Researcher: The target is a DegV family protein from Eubacteriales: MSIKIITDSTSDISQEEAKKLDVSIVPLKVIVGDNQYDEGVDISIEEFYPILESSKTLPTTSQPTPTQFLPYFEEAKKAGDDVIVLLLSSKISGTVQSATLAKNMAEYDRIHIIDTLNASMGLRLLVEYAVNMRADGKTADEIVSVLDEARHRLVLLAMVDTLEYLQKGGRLGKGAATMGSLLRIKPIVTLNQGSLEMLAKARGLKNGNKILSEQIAKAQGLDPNVPVYLGYTRDKEQVMDFKAQAVRDHHLDKIEMHPVGCVIGTHTGPGAVILVFLKAK

The starting design is a 67-residue minibinder: HKLTAEEQIEKFKSEAKKYSHKFNKGHAKDVKKLYKYFLLLLKKHGPDGTQNLLEMIIGWFKDADRI

Here is the predicted structure of the unmutated complex.
């Protein structure tokens, strides 16, 4: 009897990383005109961002279908395994609905679906936390209990070049104002109970990094069990100045930097950076 | 209202057609796979055992264009 961990591709965990973590990735789709790609399978980050930047019609995305989950659930049922399924926020995607339908079709109670109320680096944080707890010999019920509490302590912040991509994708939550294309303004959005909301309008990168750093201070302590996560859409140079500042100002000893994948990048646009941390209890 | 096995099959098909304008290529392909699974479960459990599953499937059709 073992514990299978499944997430979706918006965790921004690569297929190669997933093999090392012993995690299964269910890909979301990227849609460009008449073409449909499985994220990280049929299209790479390197192929995606040129398309995003050059497209006259913006790409769209689509949640996984129930039958993409069902084989994993049937295999686990046959083996008598527990399955922990960590998925992007039900407030911004139908992915949880697809997995829930697949669970009902599999008729297997040891499938534990967690609506993380998060995405990208926030979803990655919880998946890697689950992987570490499994490696430490925790039971599936112990892992689910910890993650069900921890998901409410996540802070995700995304600093974008423009709200255009989020607006056209329909992922901005209630109360987000339409923002003109003001030069040098870098909007900062956050997740509140699984929905994206405006946090601030930064006047350039330096001001934006200051605002992001202030959010770490506002937490008044971070969970010692997990690192801080930084996401970048172009290359890691986008976050190196912030990383150095955060290490110095907040005495951080665990920081992970990862590229933002195709589906998240469709909705943030190129030039976005993501900060995620887990507040202390 | 409980549906017979025949009524559940017809409702699956009619609801899939009703919402087909919302389906991308992946959804359309998956609807065929879901139908096969639904028929297996209908055969295994009878219509009383599949009524709630059918309503969940119809809910998924209605939300197929959610992104």
């Amino acid at each position: 009897m073992s514990i299978k961990i499944i997430t979706d591709s918006t965790s921004d965990i690569s297929q190669e990383e997933a093999k090392k973590l012993d995690v299964s990735i269910v890909p979301l789709k990227v849609i460009v005109g008449d073409n449909q790609y499985d994220e990280g399978v049929d299209i790479s980050i390197e192929e995606f961002y040129p398309i995003l930047e050059s497209s006259k019609t913006l790409p769209t995305t689509s949640q996984p279908t129930p039958t993409q989950f069902l084989p994993y659930f049937e295999e686990a049922k046959k083996a008598g395994d527990d399955v922990i399924v960590l998925l992007l926020s039900s407030k911004i995607s139908g992915t949880v609905q697809s997995a829930t339908l697949a669970k009902n079709m599999a008729e297997y109670d040891r499938i534990h679906i967690i609506d993380t109320l998060n995405a990208s680096m926030g979803l990655r944080l919880l998946v890697e936390y689950a992987v570490n707890m499994r490696a430490d010999g925790k039971t599936a019920d112990e892992i689910v209990s910890v993650l069900d509490e921890a998901r409410h302590r996540l802070v995700l912040l995304a600093m974008v070049d423009t709200l255009e991509y989020l607006q056209k994708g329909g992922r901005l939550g209630k109360g987000a104002a339409t923002m003109g294309s003001l030069l040098r303004i870098k909007p900062i959005v956050t997740l509140n109970q699984g929905s994206l909301e405006m946090l601030a309008k930064a006047r350039g990168l330096k001001n934006g990094n200051k605002i992001l750093s202030e959010q770490i201070a506002k937490a008044q302590g971070l969970d010692p069990n997990v690192p801080v996560y930084l996401g970048y859409t172009r290359d890691k140079e986008q976050v190196m100045d912030f990383k150095a500042q955060a290490v110095r100002d907040h005495h951080l000893d665990k920081i992970e930097m990862h590229p933002v994948g195709c589906v998240i990048g469709t909705h943030t646009g190129p030039g976005a950076v993501i900060l995620v941390f887990l507040k202390a209890k | 209202h409980k549906l017979t096995a025949e009524e559940q099959i017809e409702k699956f098909k009619s609801e899939a057609k009703k919402y087909s304008h919302k389906f991308n290529k992946g959804h359309a392909k998956d609807v065929k796979k879901l139908y096969k699974y639904f028929l297996l479960l209908l055969k295994k459990h009878g219509p009383d055992g599949t009524q709630n599953l059918l309503e969940m499937i119809i809910g998924w059709f209605k939300d197929a264009d959610r992104i």

Where do they meet?

Modeller: Binder helices 2 and 3 cover a hydrophobic patch formed by target Pro66, Leu101 and Met105, with polar contacts around it. All structures and binding effects here are computed and would need experimental confirmation.

Researcher: If you tried p.Asp30Tyr with p.Met56Asn in the binder, what would you anticipate for binding?

Modeller: A large predicted decline. Binder Asp30 hydrogen-bonds to target Thr65 and Thr67, while binder Met56 rests against target Thr100, Leu101 and Asn104. The variant cannot be placed reliably, so its contacts are unknown and neither edit can be singled out.

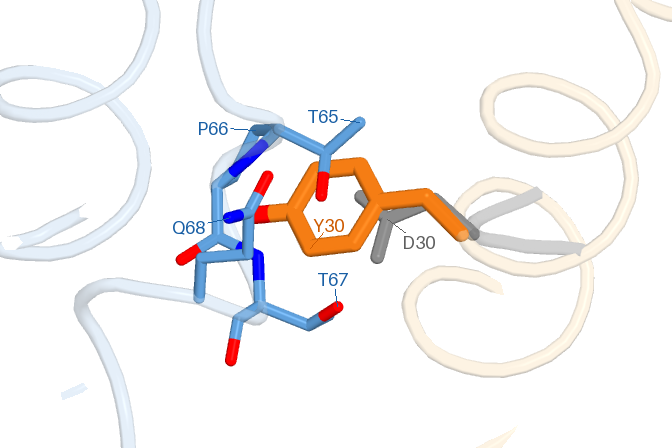
Binder p.Asp30Tyr overlaid on the earlier pose near target Thr65 and Thr67, with the old side chain gray, the new orange and target residues blue. Throughout, dashed lines are the polar contacts of just the one model drawn; the text goes by what most predictions agree on, which may be fewer bonds.

Researcher: Is p.Phe38Gln with p.Leu41Tyr better, worse or the same as the starting design?

Modeller: Worse, by prediction. In helix 2, binder Leu41 sits against target Met105 and binder Phe38 grazes it. The tyrosine only brushes that area and the glutamine finds no steady partner, suggesting poorer hydrophobic coverage.

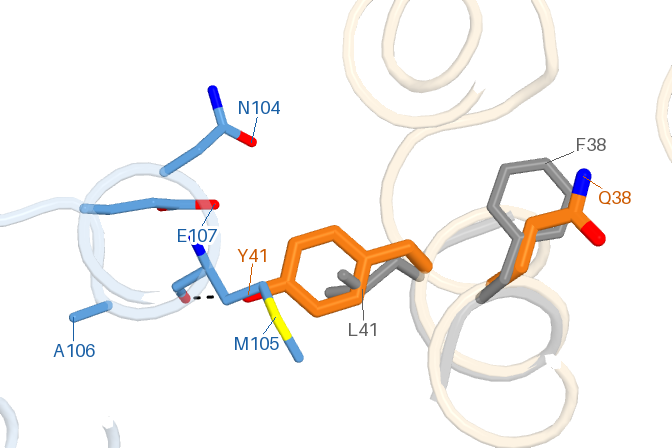
Binder p.Leu41Tyr and p.Phe38Gln near target Met105 and Glu107, with the old binder overlaid on the new pose.

Researcher: Does p.Phe38Ala with p.Leu53Phe weaken or strengthen binding?

Modeller: It greatly weakens predicted binding. Binder Leu53, in helix 3, touches target Met105; phenylalanine also reaches Leu101 and Asn104. However, the alanine has no steady contact, and binder Tyr37, Leu41 and His45 each lose packing.

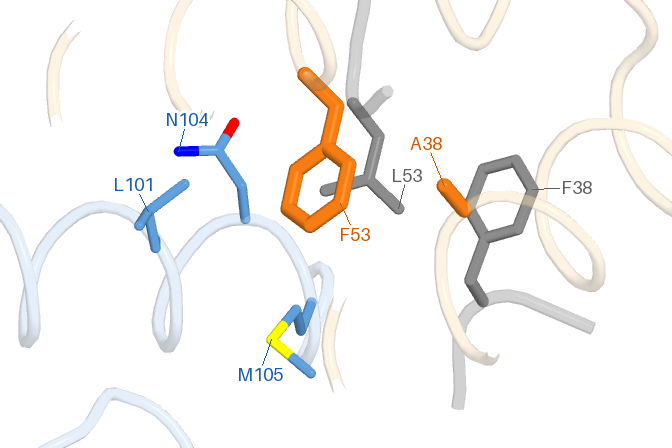
Binder p.Leu53Phe and p.Phe38Ala near target Leu101, Asn104 and Met105.

Researcher: What would you anticipate from p.Tyr37Arg?

Modeller: A predicted improvement. The helix 2 tyrosine lies against target Leu70 and Met105. Arginine keeps the Met105 contact and forms a salt bridge with target Glu74, probably benefiting from a long, partly nonpolar stem with a charged tip. This variant becomes the working design.

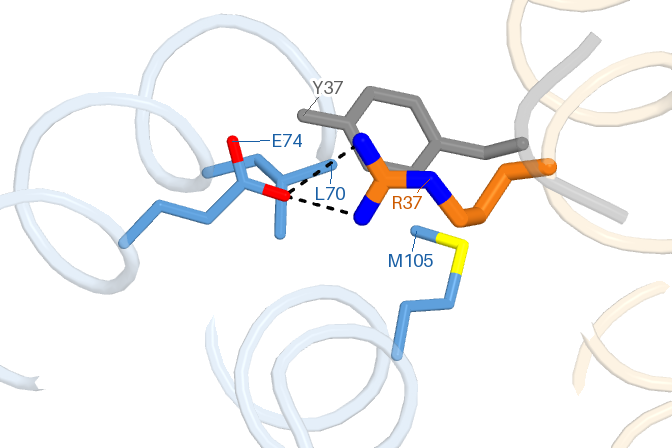
Binder p.Tyr37Arg near target Leu70, Glu74 and Met105.

Researcher: Is p.Lys44Arg with p.Ile57Arg better, worse or the same as the working design?

Modeller: Far worse in the predictions, with no reliable placement. Binder Lys44 pairs with target Glu107, and binder Ile57 contacts target Leu101. Burying a charge beside that leucine is a plausible cause, though the edits are not separated.

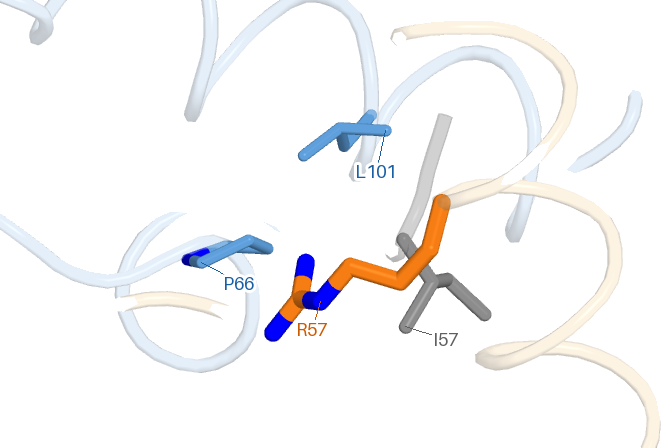
Binder p.Ile57Arg near target Pro66 and Leu101.

Researcher: Does p.Asp30Glu weaken or strengthen binding?

Modeller: It strengthens modelled binding. Glutamate keeps the hydrogen bonds from helix 2 to target Thr65 and Thr67 and adds packing against Pro66. Its extra methylene seems to improve the fit while preserving the carboxylate. The working design takes this edit.

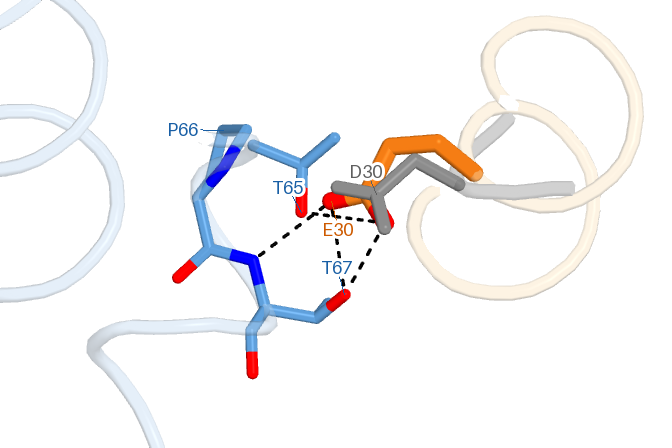
Binder p.Asp30Glu near target Thr65, Pro66 and Thr67.

Researcher: What would you expect from p.Asn24Met with p.Arg37Ser?

Modeller: A large computed decline. Serine is too short and uncharged to keep the salt bridge to target Glu74, and binder Glu30 also loses contacts. In the binder loop, methionine reaches target Asp34, whereas asparagine only skims target Ile31 and Gln36. Either edit could contribute.

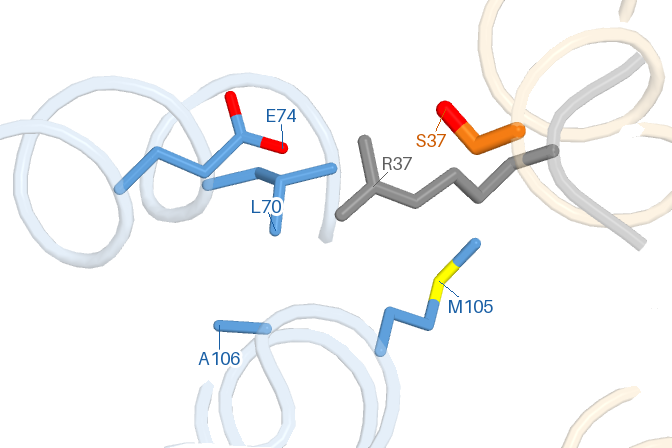
Binder p.Arg37Ser near target Leu70, Glu74 and Met105.

Researcher: Is p.Leu41Gln with p.Arg66Leu better, worse or the same?

Modeller: Worse, as modelled. Polar glutamine loosens the leucine's contact with target Met105. Binder Arg66, in the terminal loop, lightly touches the target around Ser93, while its replacement has no steady partner. Both losses may matter.

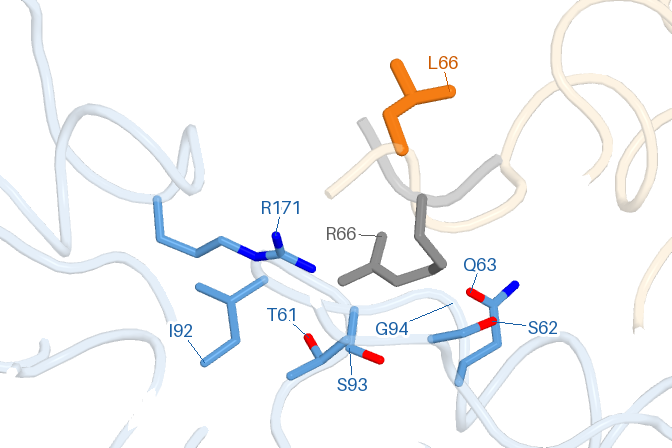
Binder p.Arg66Leu near target Gln63, Ser93 and Arg171.

Researcher: Does p.His27Gln with p.Asp63Asn weaken or strengthen binding?

Modeller: It strengthens predicted binding. At binder position 63 in helix 3, a glancing contact becomes a hydrogen bond to target Gln97, perhaps because an amide can both donate and accept. Binder position 27 still only grazes target Ser62, but binder Asn24 regains a hydrogen bond there. Both edits are carried forward, with their shares unresolved.

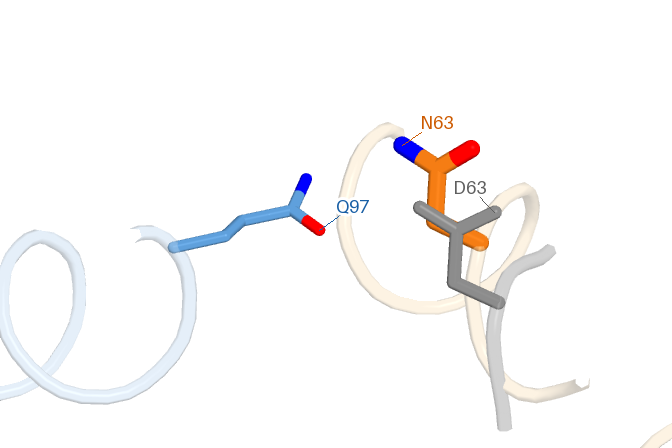
Binder p.Asp63Asn near target Gln97.

Researcher: What would you anticipate from p.Leu53Phe alone?

Modeller: A predicted decline. The ring presses against target Leu101, Asn104 and Met105, which leucine now only brushes. Meanwhile binder Leu34 and Leu41 lose packing, and binder Gly59 loses its backbone hydrogen bond to target Gln97. The extra bulk may displace its neighbours.

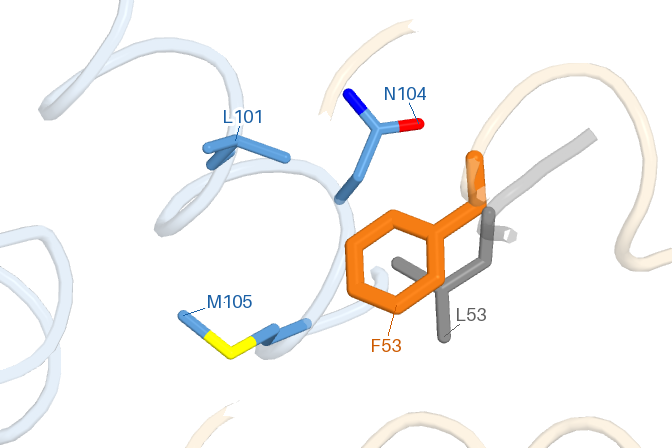
Binder p.Leu53Phe near target Leu101, Asn104 and Met105.

Researcher: Is p.Arg37Lys with p.Leu53Phe better, worse or the same?

Modeller: Worse, by computation. Lysine still touches target Met105 but, despite its charge, loses arginine's bridge to Glu74 and hydrogen bond to the Met105 backbone. Phenylalanine again gains packing as its neighbours lose some. Since it is unfavorable alone, lysine's own cost is uncertain.

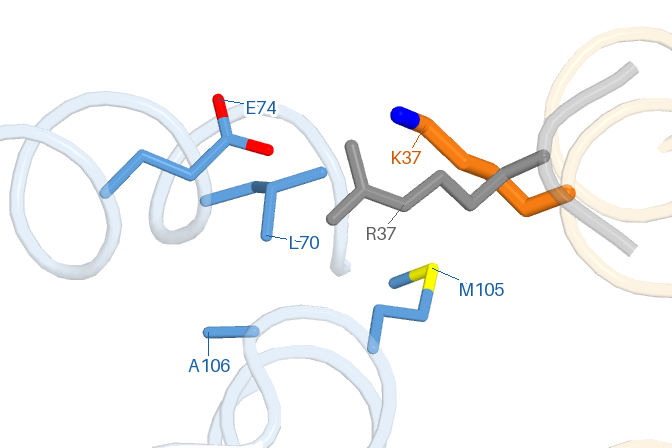
Binder p.Arg37Lys near target Glu74 and Met105.

Researcher: Does p.Glu30His with p.Arg37Asn weaken or strengthen binding?

Modeller: It sharply weakens computed binding. Histidine keeps a hydrogen bond to target Thr67 but loses those to its backbone and to Thr65, along with the Pro66 contact. Asparagine touches target Leu70 and Met105 without bridging to Glu74. Losing both polar anchors probably matters.

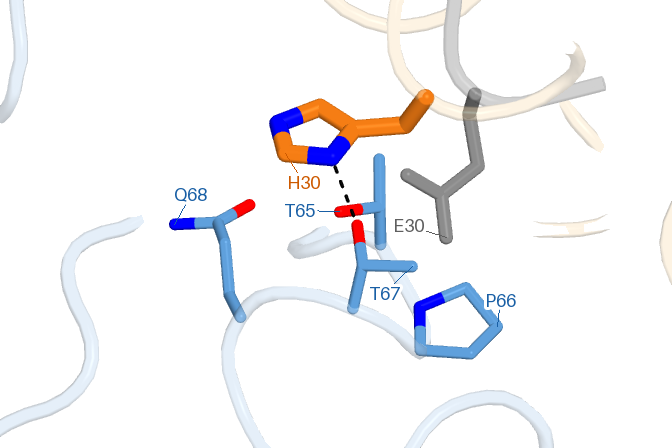
Binder p.Glu30His near target Thr65, Pro66 and Thr67.

Researcher: If you tried p.Glu30Tyr, what would you expect?

Modeller: A large predicted decline. Tyrosine lies against target Thr65 and Thr67 but makes none of glutamate's hydrogen bonds, and binder Lys33 and Leu34 lose packing. These threonines apparently suit a carboxylate better than a ring.

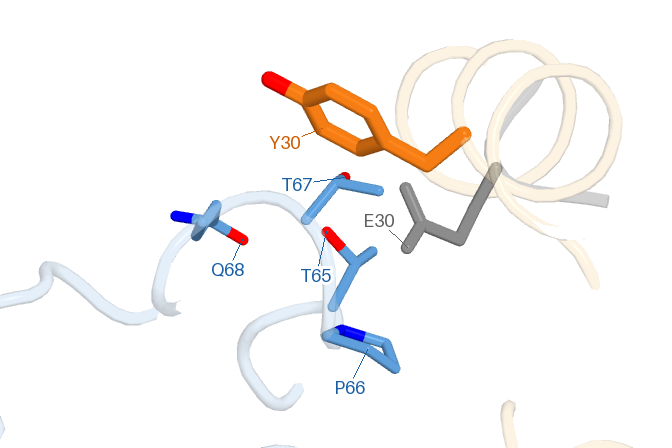
Binder p.Glu30Tyr near target Thr65, Pro66 and Thr67.

Researcher: Is p.Leu53Met with p.Asn63Lys better, worse or the same?

Modeller: Worse, as predicted. Methionine contacts target Asn104 and Met105 more closely than leucine does, while lysine touches target Gln97 without asparagine's hydrogen bond. That loss may contribute, but neither edit is isolated.

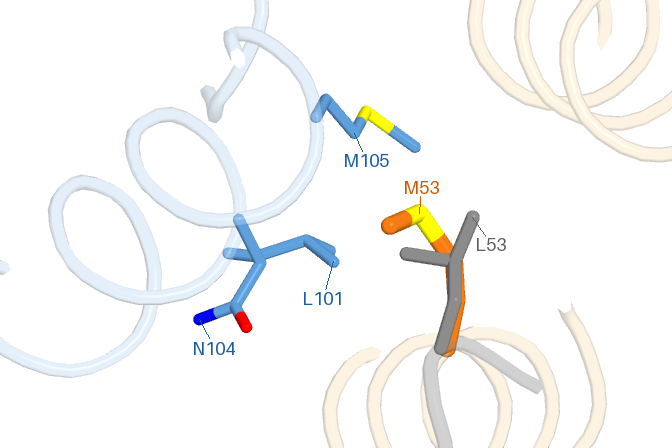
Binder p.Leu53Met near target Leu101, Asn104 and Met105.

Researcher: Does p.Gln27Leu weaken or strengthen binding?

Modeller: It weakens modelled binding. This helix 2 position merely trades a faint contact with target Ser62 for one with Thr65. The effect may be indirect, since binder Asn24 loses its hydrogen bond to target Ser62, and binder Arg66 loses those to the target backbone at Ser90 and Ser93.

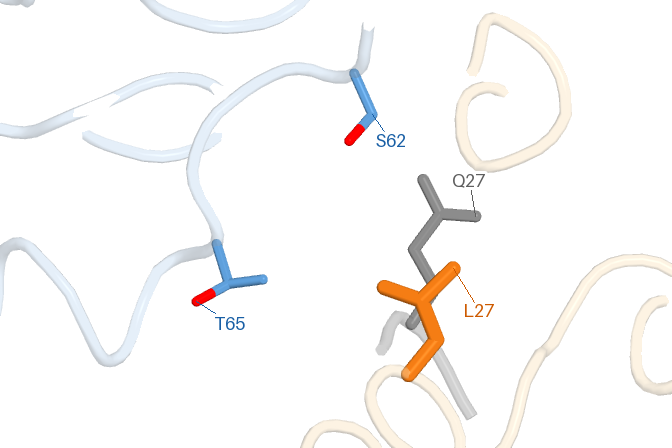
Binder p.Gln27Leu near target Ser62 and Thr65.

Researcher: What would you anticipate from p.Ile67Trp?

Modeller: Essentially no predicted change. The binder's terminal isoleucine rests against target Thr61, Gly169 and Arg171. Tryptophan spreads further, reaching target Leu88, Ile92 and His267 among others, while binder Arg66 loses a hydrogen bond. The contacts do not clearly explain the tie, and isoleucine stays.

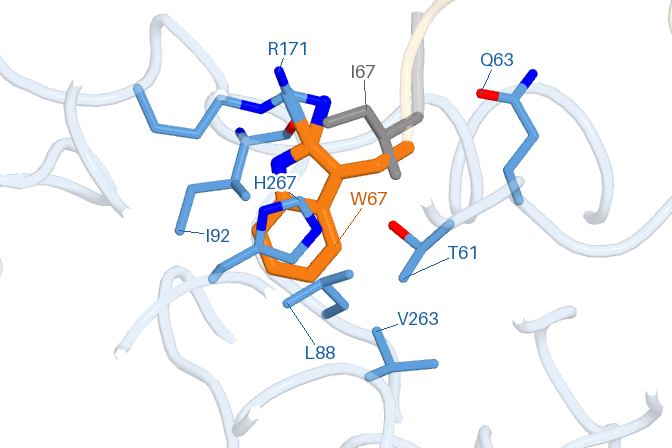
Binder p.Ile67Trp near target Thr61, Ile92, Arg171 and His267.

Researcher: Is p.Gly26Ile better, worse or the same?

Modeller: About the same, by prediction. The helix 2 glycine hardly meets target Gln36, whereas isoleucine contacts both it and target Lys29. Binder Asn24 loses its hydrogen bond to target Ser62, possibly cancelling the gain. Glycine stays.

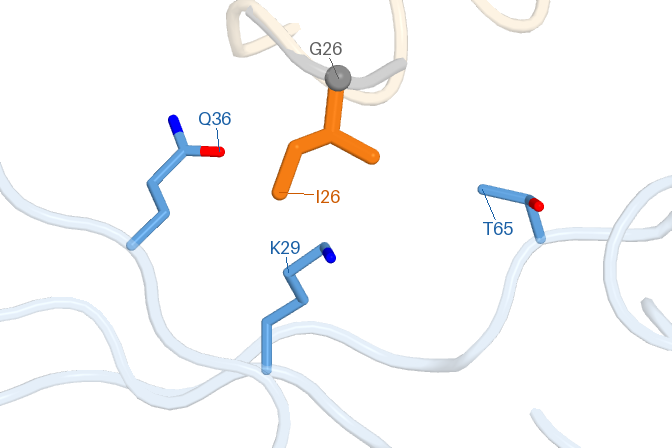
Binder p.Gly26Ile near target Lys29 and Gln36.

Researcher: Which design is best overall?

Modeller: The one carrying p.His27Gln, p.Asp30Glu, p.Tyr37Arg and p.Asp63Asn, with a confidently modelled interface and predicted binding far better than the start: HKLTAEEQIEKFKSEAKKYSHKFNKGQAKEVKKLYKRFLLLLKKHGPDGTQNLLEMIIGWFKNADRI

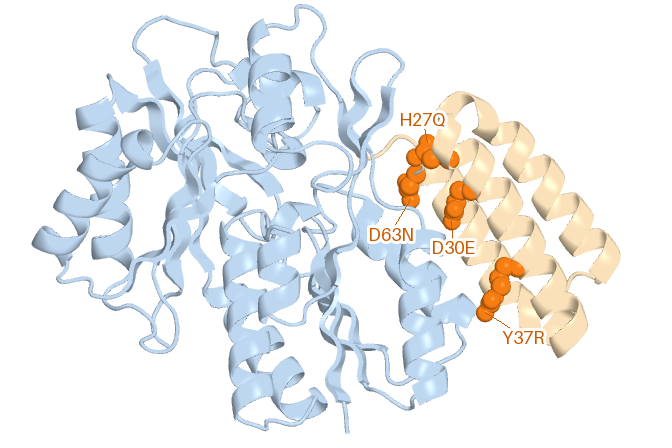
The final complex, with the target pale blue, the binder pale orange and side chains that differ from the start as orange spheres.

Researcher: What does this target want from a binder?

Modeller: The predictions favor a hydrophobic centre with well-matched polar edges. Binder Leu34, Leu41, Met56, Ile57 and Trp60 cover the target's Pro66, Leu101 and Met105 patch. The clearest gains come from binder Glu30, facing target Thr65 and Thr67, and binder Arg37, reaching target Glu74. Amides at binder positions 27 and 63 are favored together, the latter bonding to target Gln97. Binder Lys44 and His45 engage target Glu107, though their individual worth is untested.

The predictions disfavor rings at binder positions 30 and 53, and leucine at 27. On weaker evidence from paired edits, they also disfavor shortening binder Arg37, replacing Leu41 with a more polar residue, or putting a charge at 57. Extra bulk at binder positions 26 and 67 adds contact without a predicted benefit.